The target is a DUF4303 domain-containing protein from Actinomycetes, and the starting design is a 63-residue minibinder. All structures and binding effects described here are computed, not measured.

Target sequence: MQPTESELADAVHRAARAALLDLFRVHPDHRFYYCTLVTSGEGYGPALSAWSAEALAAESERQGCAPLDLKWSYADSPFCCYGEAHLEPVRPLFEARGDLFDLPDDAADAEFELRPRAMETAVARLDAEGVFGTGADRHRVVATVEVPSEDGNDERTLRLNPPEAPTDWAVETGADVVRPAPTDAPSLF

Starting design: GLEEVLEEMSELMEKNKNSPALFADIFKKKLRRYAPLRGREYTDEEMEEMFEEFYEAFEEEHQ

In silico complex, binder last:
Amino acid sequence: MQPTESELADAVHRAARAALLDLFRVHPDHRFYYCTLVTSGEGYGPALSAWSAEALAAESERQGCAPLDLKWSYADSPFCCYGEAHLEPVRPLFEARGDLFDLPDDAADAEFELRPRAMETAVARLDAEGVFGTGADRHRVVATVEVPSEDGNDERTLRLNPPEAPTDWAVETGADVVRPAPTDAPSLF
Amino acid sequence: GLEEVLEEMSELMEKNKNSPALFADIFKKKLRRYAPLRGREYTDEEMEEMFEEFYEAFEEEHQ
């Protein structure tokens, strides 16, 4: 029986919650500012990555590079792929939906939208539970889902965060999204 | 440098069972940061070829 999108979201939510809470417990003096699920264009279950201000400073010094070179790069974090023991059980559920390369083009496109959407649901649920903080503290954290082969990563990040949180992220990454809605101007197509 | 990127990739891939596409993205992000420090720029095609060669060698070592 094939897992539903909702079942994928539930599994991702449980695994990501366990991994993030463990990360925060192990590093209680860290100020985490970036948390992301990362998946491939092949639609396998996600890995987790995160950055703290403390890890950023340490890694910047260790490598001899500017902090901005690392700040929003999930791949360069010492926490890249953190908590794999929690995330490994999720991957068979994604695999049980089949290999995207074995699907007809229309079905493959739909599946490639479905799998990251399940991860977005999980991130939104973590946010609603306060995993990324509440009030002003929430504005210091950018939480998202990254898909290397997808154009929609910037829009996803803006969708998943309160408007205040990704301000620095948008400027520093050069994100090309309509952040301020043109409330006084006609919509431009 | 590049040797450090490849060591980090090997360690990551030994501990994390995920798709080649994810590891390719991780590799390219790491290499893009490394290349300017050495005065070298790699095209996307060059980085993809480098990763494919590395990935084949990694799989042969871990058969």

The binder lies against the target mainly through helix 2. Its Leu22 and Ile26 cover a hydrophobic patch formed by target Val38, Tyr74, Ala75 and Cys80, while its Arg33 pairs with target Asp76. The preceding loop reaches target Glu84 and Arg91, and helix 1 touches target Arg62 and Cys81. Each variant is built on the best design so far, called the reference.

## Variant 1: I26Y

The binder with I26Y is expected to bind less avidly than the reference. Binder Ile26 nestles against target Tyr74, Ala75 and Cys80. Tyrosine may be a poor shape for that space, though the variant cannot be placed reliably.

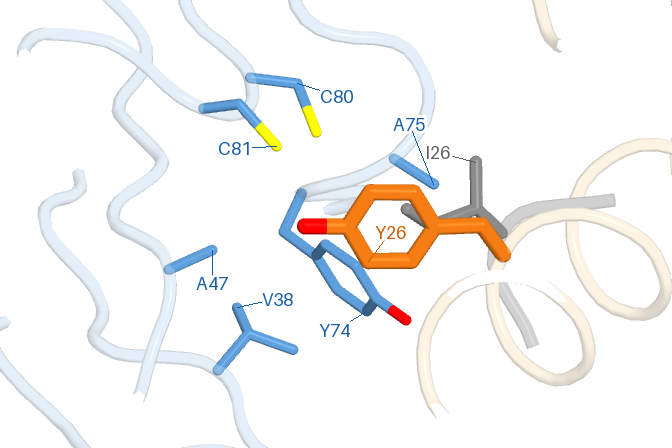
I26Y, with the old side chain gray, the new one orange, and target residues including Tyr74, Ala75 and Cys80 blue. Each close-up shows one of several predicted models, with close polar atoms joined by dashes; the discussion ignores those that don't recur across predictions.

## Variant 2: L22Q/I26Y/R33V

According to the prediction, L22Q/I26Y/R33V makes the binder far worse at holding the target. Besides repeating I26Y, it puts a polar group where leucine meets target Val38 and Tyr74, and removes the arginine that pairs with target Asp76. Either could deepen the loss, but no dependable pose emerges.

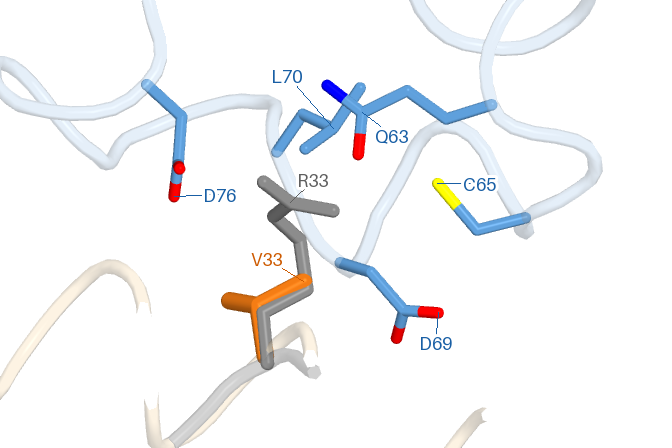
R33V laid onto the reference pose, near target Gln63, Asp69, Leu70 and Asp76.

## Variant 3: N18D

If tested, N18D is predicted to come out about level with the reference. Asn18, in the binder's loop, only grazes the target. Aspartate forms a salt bridge with target Arg91 but sits near the like charge of Glu84, so attraction and repulsion may cancel. The edit is not kept.

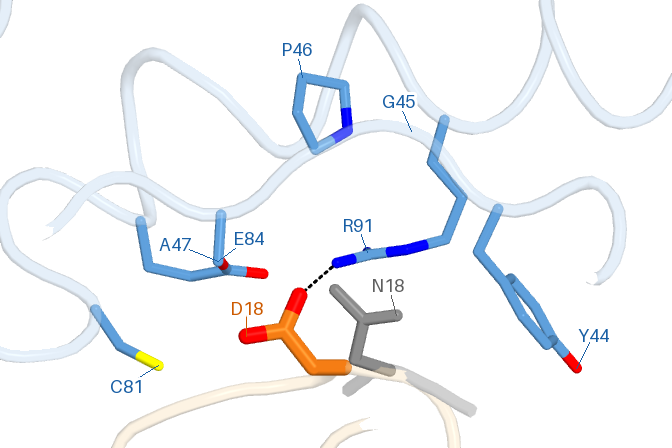
N18D among target residues including Glu84 and Arg91.

## Variant 4: E8T/K15E/A21F

With E8T/K15E/A21F, predicted binding is weaker than the reference's. Helix 1 gives up its salt bridge to target Arg62 and gains an acid where lysine brushes target Glu84. In helix 2, a bulky ring replaces the alanine against target Glu42. Each is a plausible cost, but the pose is uncertain and none is isolated.

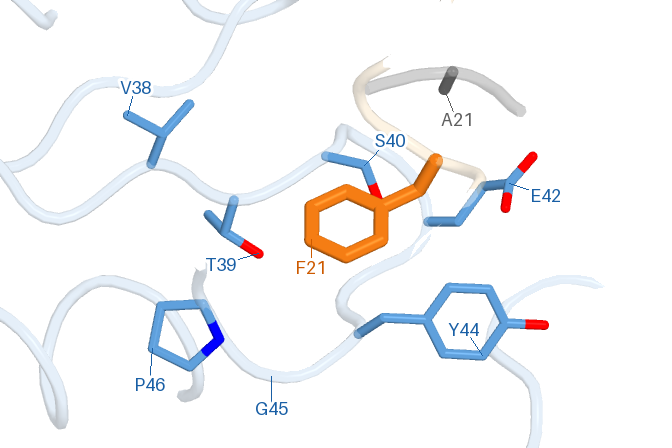
A21F laid onto the reference pose, near target Ser40, Glu42 and Tyr44.

## Variant 5: D25L

D25L is modelled to loosen the binder's hold greatly. Asp25, on helix 2, hydrogen-bonds to target Tyr74 and rests against Pro148. The site may prefer a small polar side chain, though without a trustworthy pose for leucine the cause stays open.

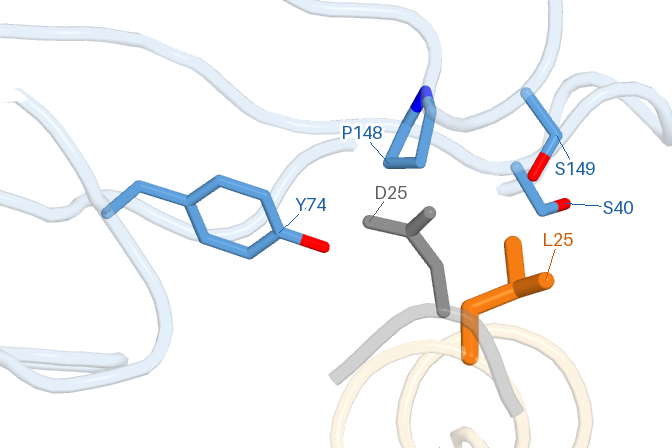
D25L beside target Ser40, Tyr74, Pro148 and Ser149.

## Variant 6: N16H/N18W/P20K

In a test, N16H/N18W/P20K would be expected to fall far behind the reference. Binder Asn16 touches target Cys81 and hydrogen-bonds to Glu84, whereas binder Asn18 and Pro20 make little or no contact. The edits could crowd the loop or alter its turn into helix 2, but the new arrangement is unresolved.

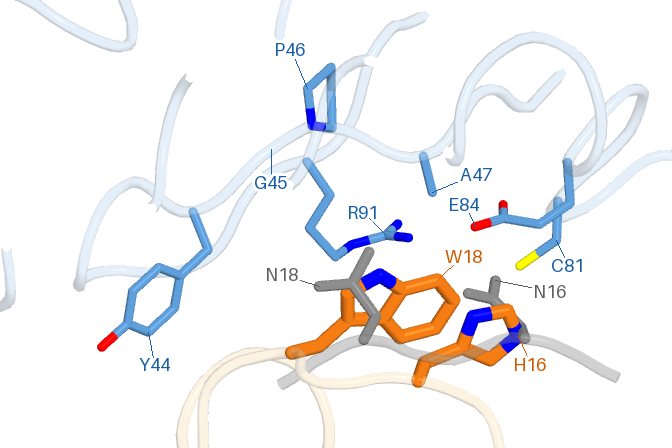
N16H and N18W near target Cys81, Glu84 and Arg91.

## Variant 7: I26L

The binder with I26L is predicted to bind less avidly than the reference. Leucine keeps isoleucine's size and hydrophobicity, yet yields no reliable pose. Together with I26Y, this suggests that target Tyr74, Ala75 and Cys80 favor isoleucine's particular branching.

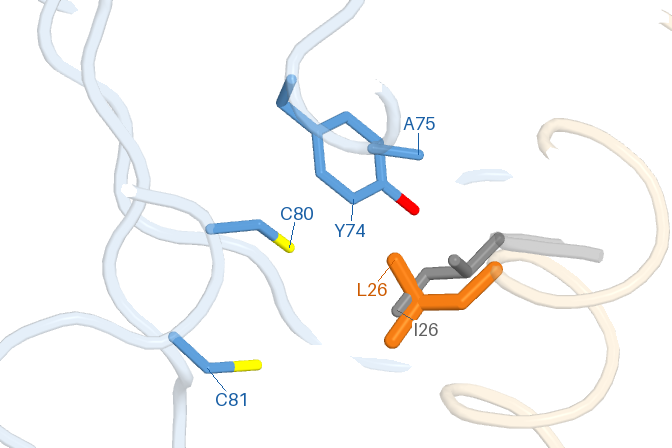
I26L beside target Tyr74, Ala75, Cys80 and Cys81.

## Variant 8: K30Y

By the prediction, K30Y makes the binder much worse at holding the target. Lys30, on helix 2, hydrogen-bonds to the backbone of target Ala75. A rigid ring probably cannot reproduce that flexible reach, although its placement is uncertain.

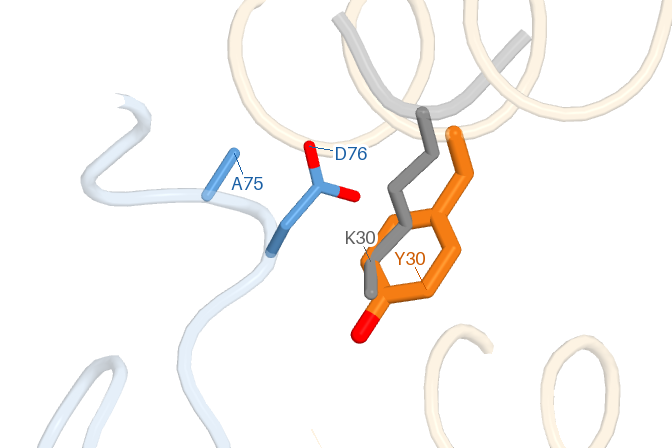
K30Y laid onto the reference pose, beside target Ala75 and Asp76.

## Variant 9: L22M

L22M is expected to test about level with the reference. Methionine keeps target Val38 and trades Tyr74 for Thr39, Ser40 and Ala47, while hydrogen bonds elsewhere are both gained and lost. This helix 2 site seems to accept either hydrophobic side chain, and leucine stays.

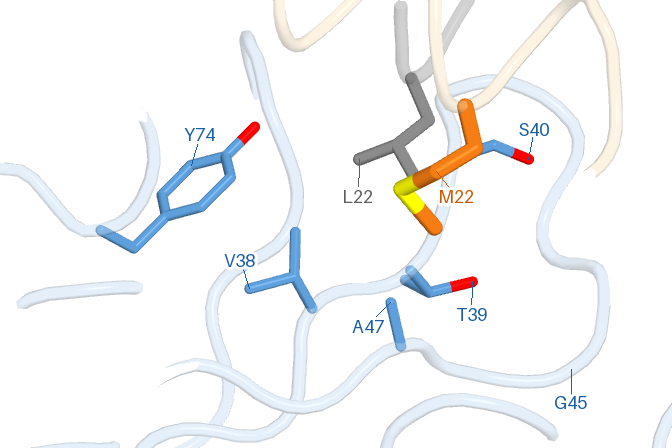
L22M among target Val38, Thr39, Ser40, Ala47 and Tyr74.

## Variant 10: Y34R

The binder with Y34R is predicted to bind more avidly than the reference. Tyr34, on helix 2, has no consistent partner, whereas arginine forms a salt bridge with target Asp76, the likely source of the gain. Binder Asp25 loses its hydrogen bond to target Tyr74, so that bond appears dispensable. This variant becomes the reference.

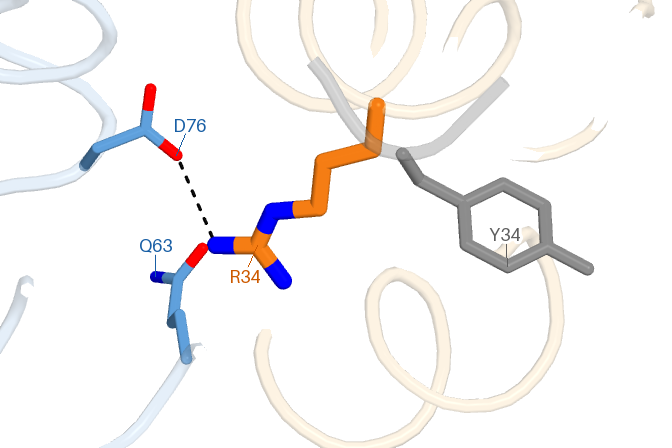
Y34R beside target Gln63 and Asp76.

## Variant 11: A21G/R33H/R34K

As modelled, A21G/R33H/R34K worsens the binder's hold. Binder His33 hydrogen-bonds to target Asp76 and the Asp69 backbone, residues that Arg33 only skims in the current reference. However, glycine loses packing against target Glu42, and Lys34 fails to keep the Asp76 salt bridge. Those losses may outweigh the new bonds.

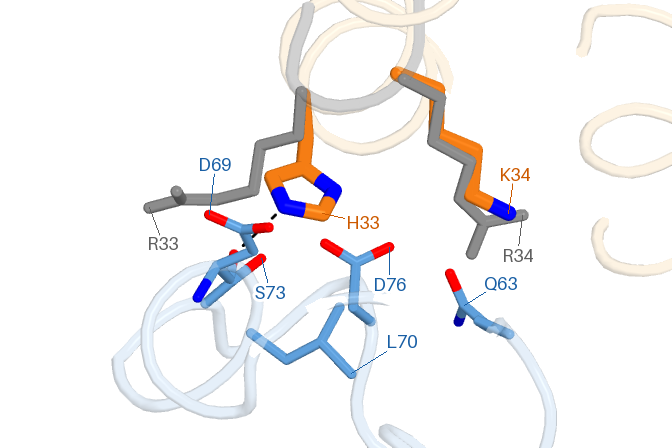
R33H and R34K near target Gln63, Asp69 and Asp76.

## Variant 12: N18Y

If tested, N18Y is expected to come out ahead of the reference. Binder Asn18 now hydrogen-bonds to target Glu84 and Arg91. Tyrosine keeps the Glu84 bond and lays its ring against Ala47, Cys81, Glu84 and Arg91, while its loop neighbors gain hydrogen bonds. The broader packing probably helps, and N18Y is carried forward.

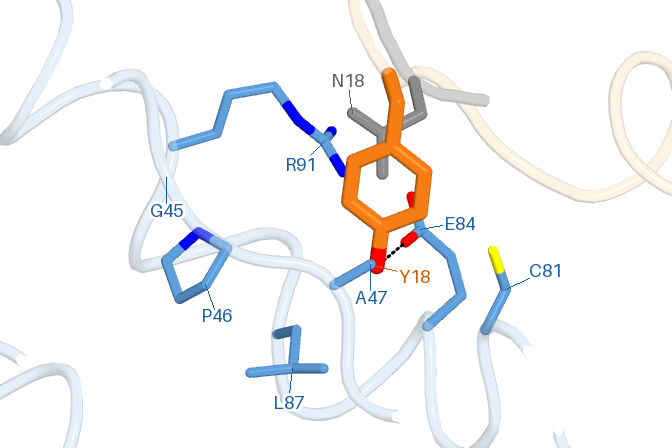
N18Y among target Ala47, Cys81, Glu84 and Arg91.

## Variant 13: S19P

With S19P, the binder is predicted to bind about as avidly as the reference. Proline exchanges the loop serine's hydrogen bond to target Glu42 for packing against Tyr44 and Arg91, and binder Tyr18 loses its bond to target Glu84. The trade looks even, and serine stays.

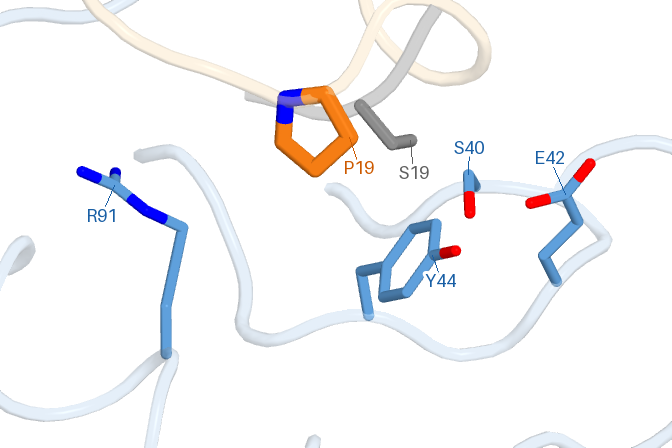
S19P near target Glu42, Tyr44 and Arg91.

## Variant 14: N16M

According to the prediction, N16M leaves the binder far worse at holding the target. Methionine keeps contact with target Glu84 and adds Cys81, but binder Tyr18 shifts from target Ala47 and Cys81 toward Tyr44 and Gly45. Binder Lys17 also loses its backbone bond to target Glu84. The longer side chain may be displacing its neighbors.

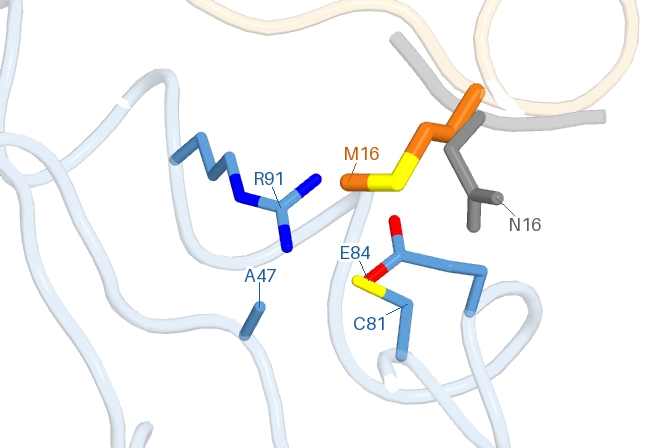
N16M beside target Ala47, Cys81, Glu84 and Arg91.

## Variant 15: K15R/K29N/R34K

K15R/K29N/R34K is expected to test far behind the reference. Binder position 15 stays marginal, while Asn29 keeps target Tyr74 but loses Ser73 and Ala75. Binder Lys34 again misses the salt bridge to target Asp76, and binder Glu8 parts from target Arg62. R34K is a recurring suspect, though not isolated.

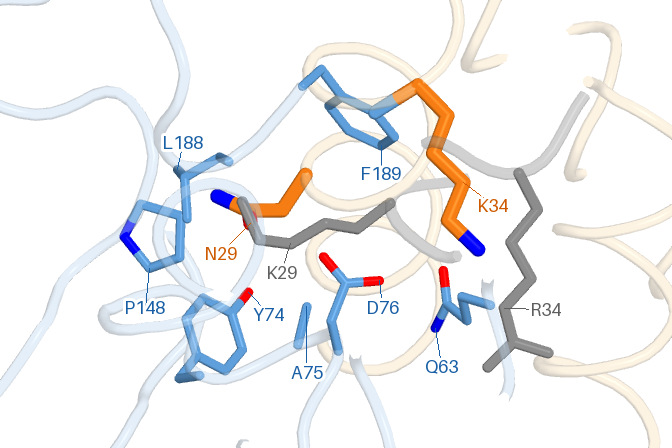
K29N and R34K near target Gln63, Tyr74, Ala75 and Asp76.

## Variant 16: K17S/A21S/K29D

The binder with K17S/A21S/K29D is predicted to bind more avidly than the reference. Its Ser17 hydrogen-bonds to target Arg91, replacing backbone bonds to Glu84 and Arg91. Its Ser21 bonds to target Ser40 and Glu42, where alanine offers only packing. Its Asp29 gives up target Ser73 and Ala75 but bonds to Tyr74. These short polar side chains plausibly suit the patch's polar rim, though none can be credited alone. All three are kept.

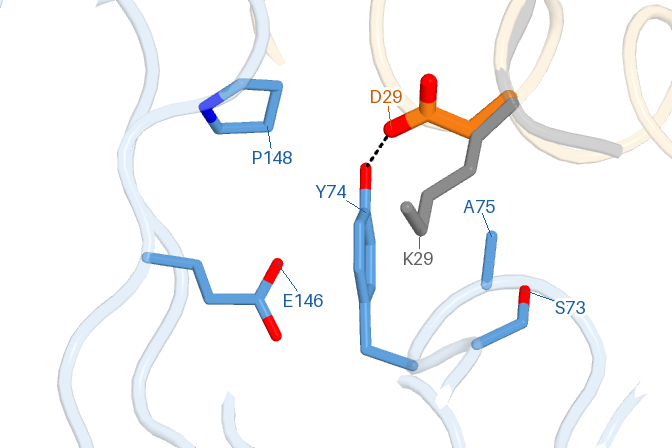
K29D near target Ser73, Tyr74 and Ala75.

## The resulting design

The best design carries K17S/N18Y/A21S/K29D/Y34R. It is predicted to bind far better than the start, with a confidently modelled interface.

Final sequence: GLEEVLEEMSELMEKNSYSPSLFADIFKDKLRRRAPLRGREYTDEEMEEMFEEFYEAFEEEHQ

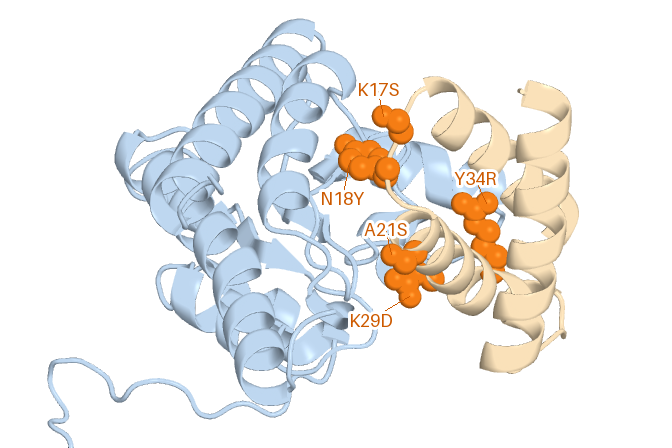
The final complex, with the target pale blue, the binder pale orange and side chains that differ from the start as orange spheres.

## What this target wants

The predictions favor a hydrophobic center on helix 2: leucine or methionine at binder position 22 against target Val38, and isoleucine at 26 against target Tyr74 and Cys80. Around it, they favor binder Asp25 by target Pro148, Lys30 reaching the target's Ala75 backbone, and Arg33 and Arg34 by target Asp76, with Arg34 supplying the salt bridge.

In the binder's loop, they favor tyrosine at 18, packed against target Ala47, Cys81 and Arg91, with asparagine retained at 16. Short hydrogen-bonding side chains at 17, 21 and 29 are favored as a set.

They argue against methionine at 16, leucine at 25, leucine or tyrosine at 26, and tyrosine at 30. Lysine at 34 also looks best avoided, though that evidence comes only from combined edits.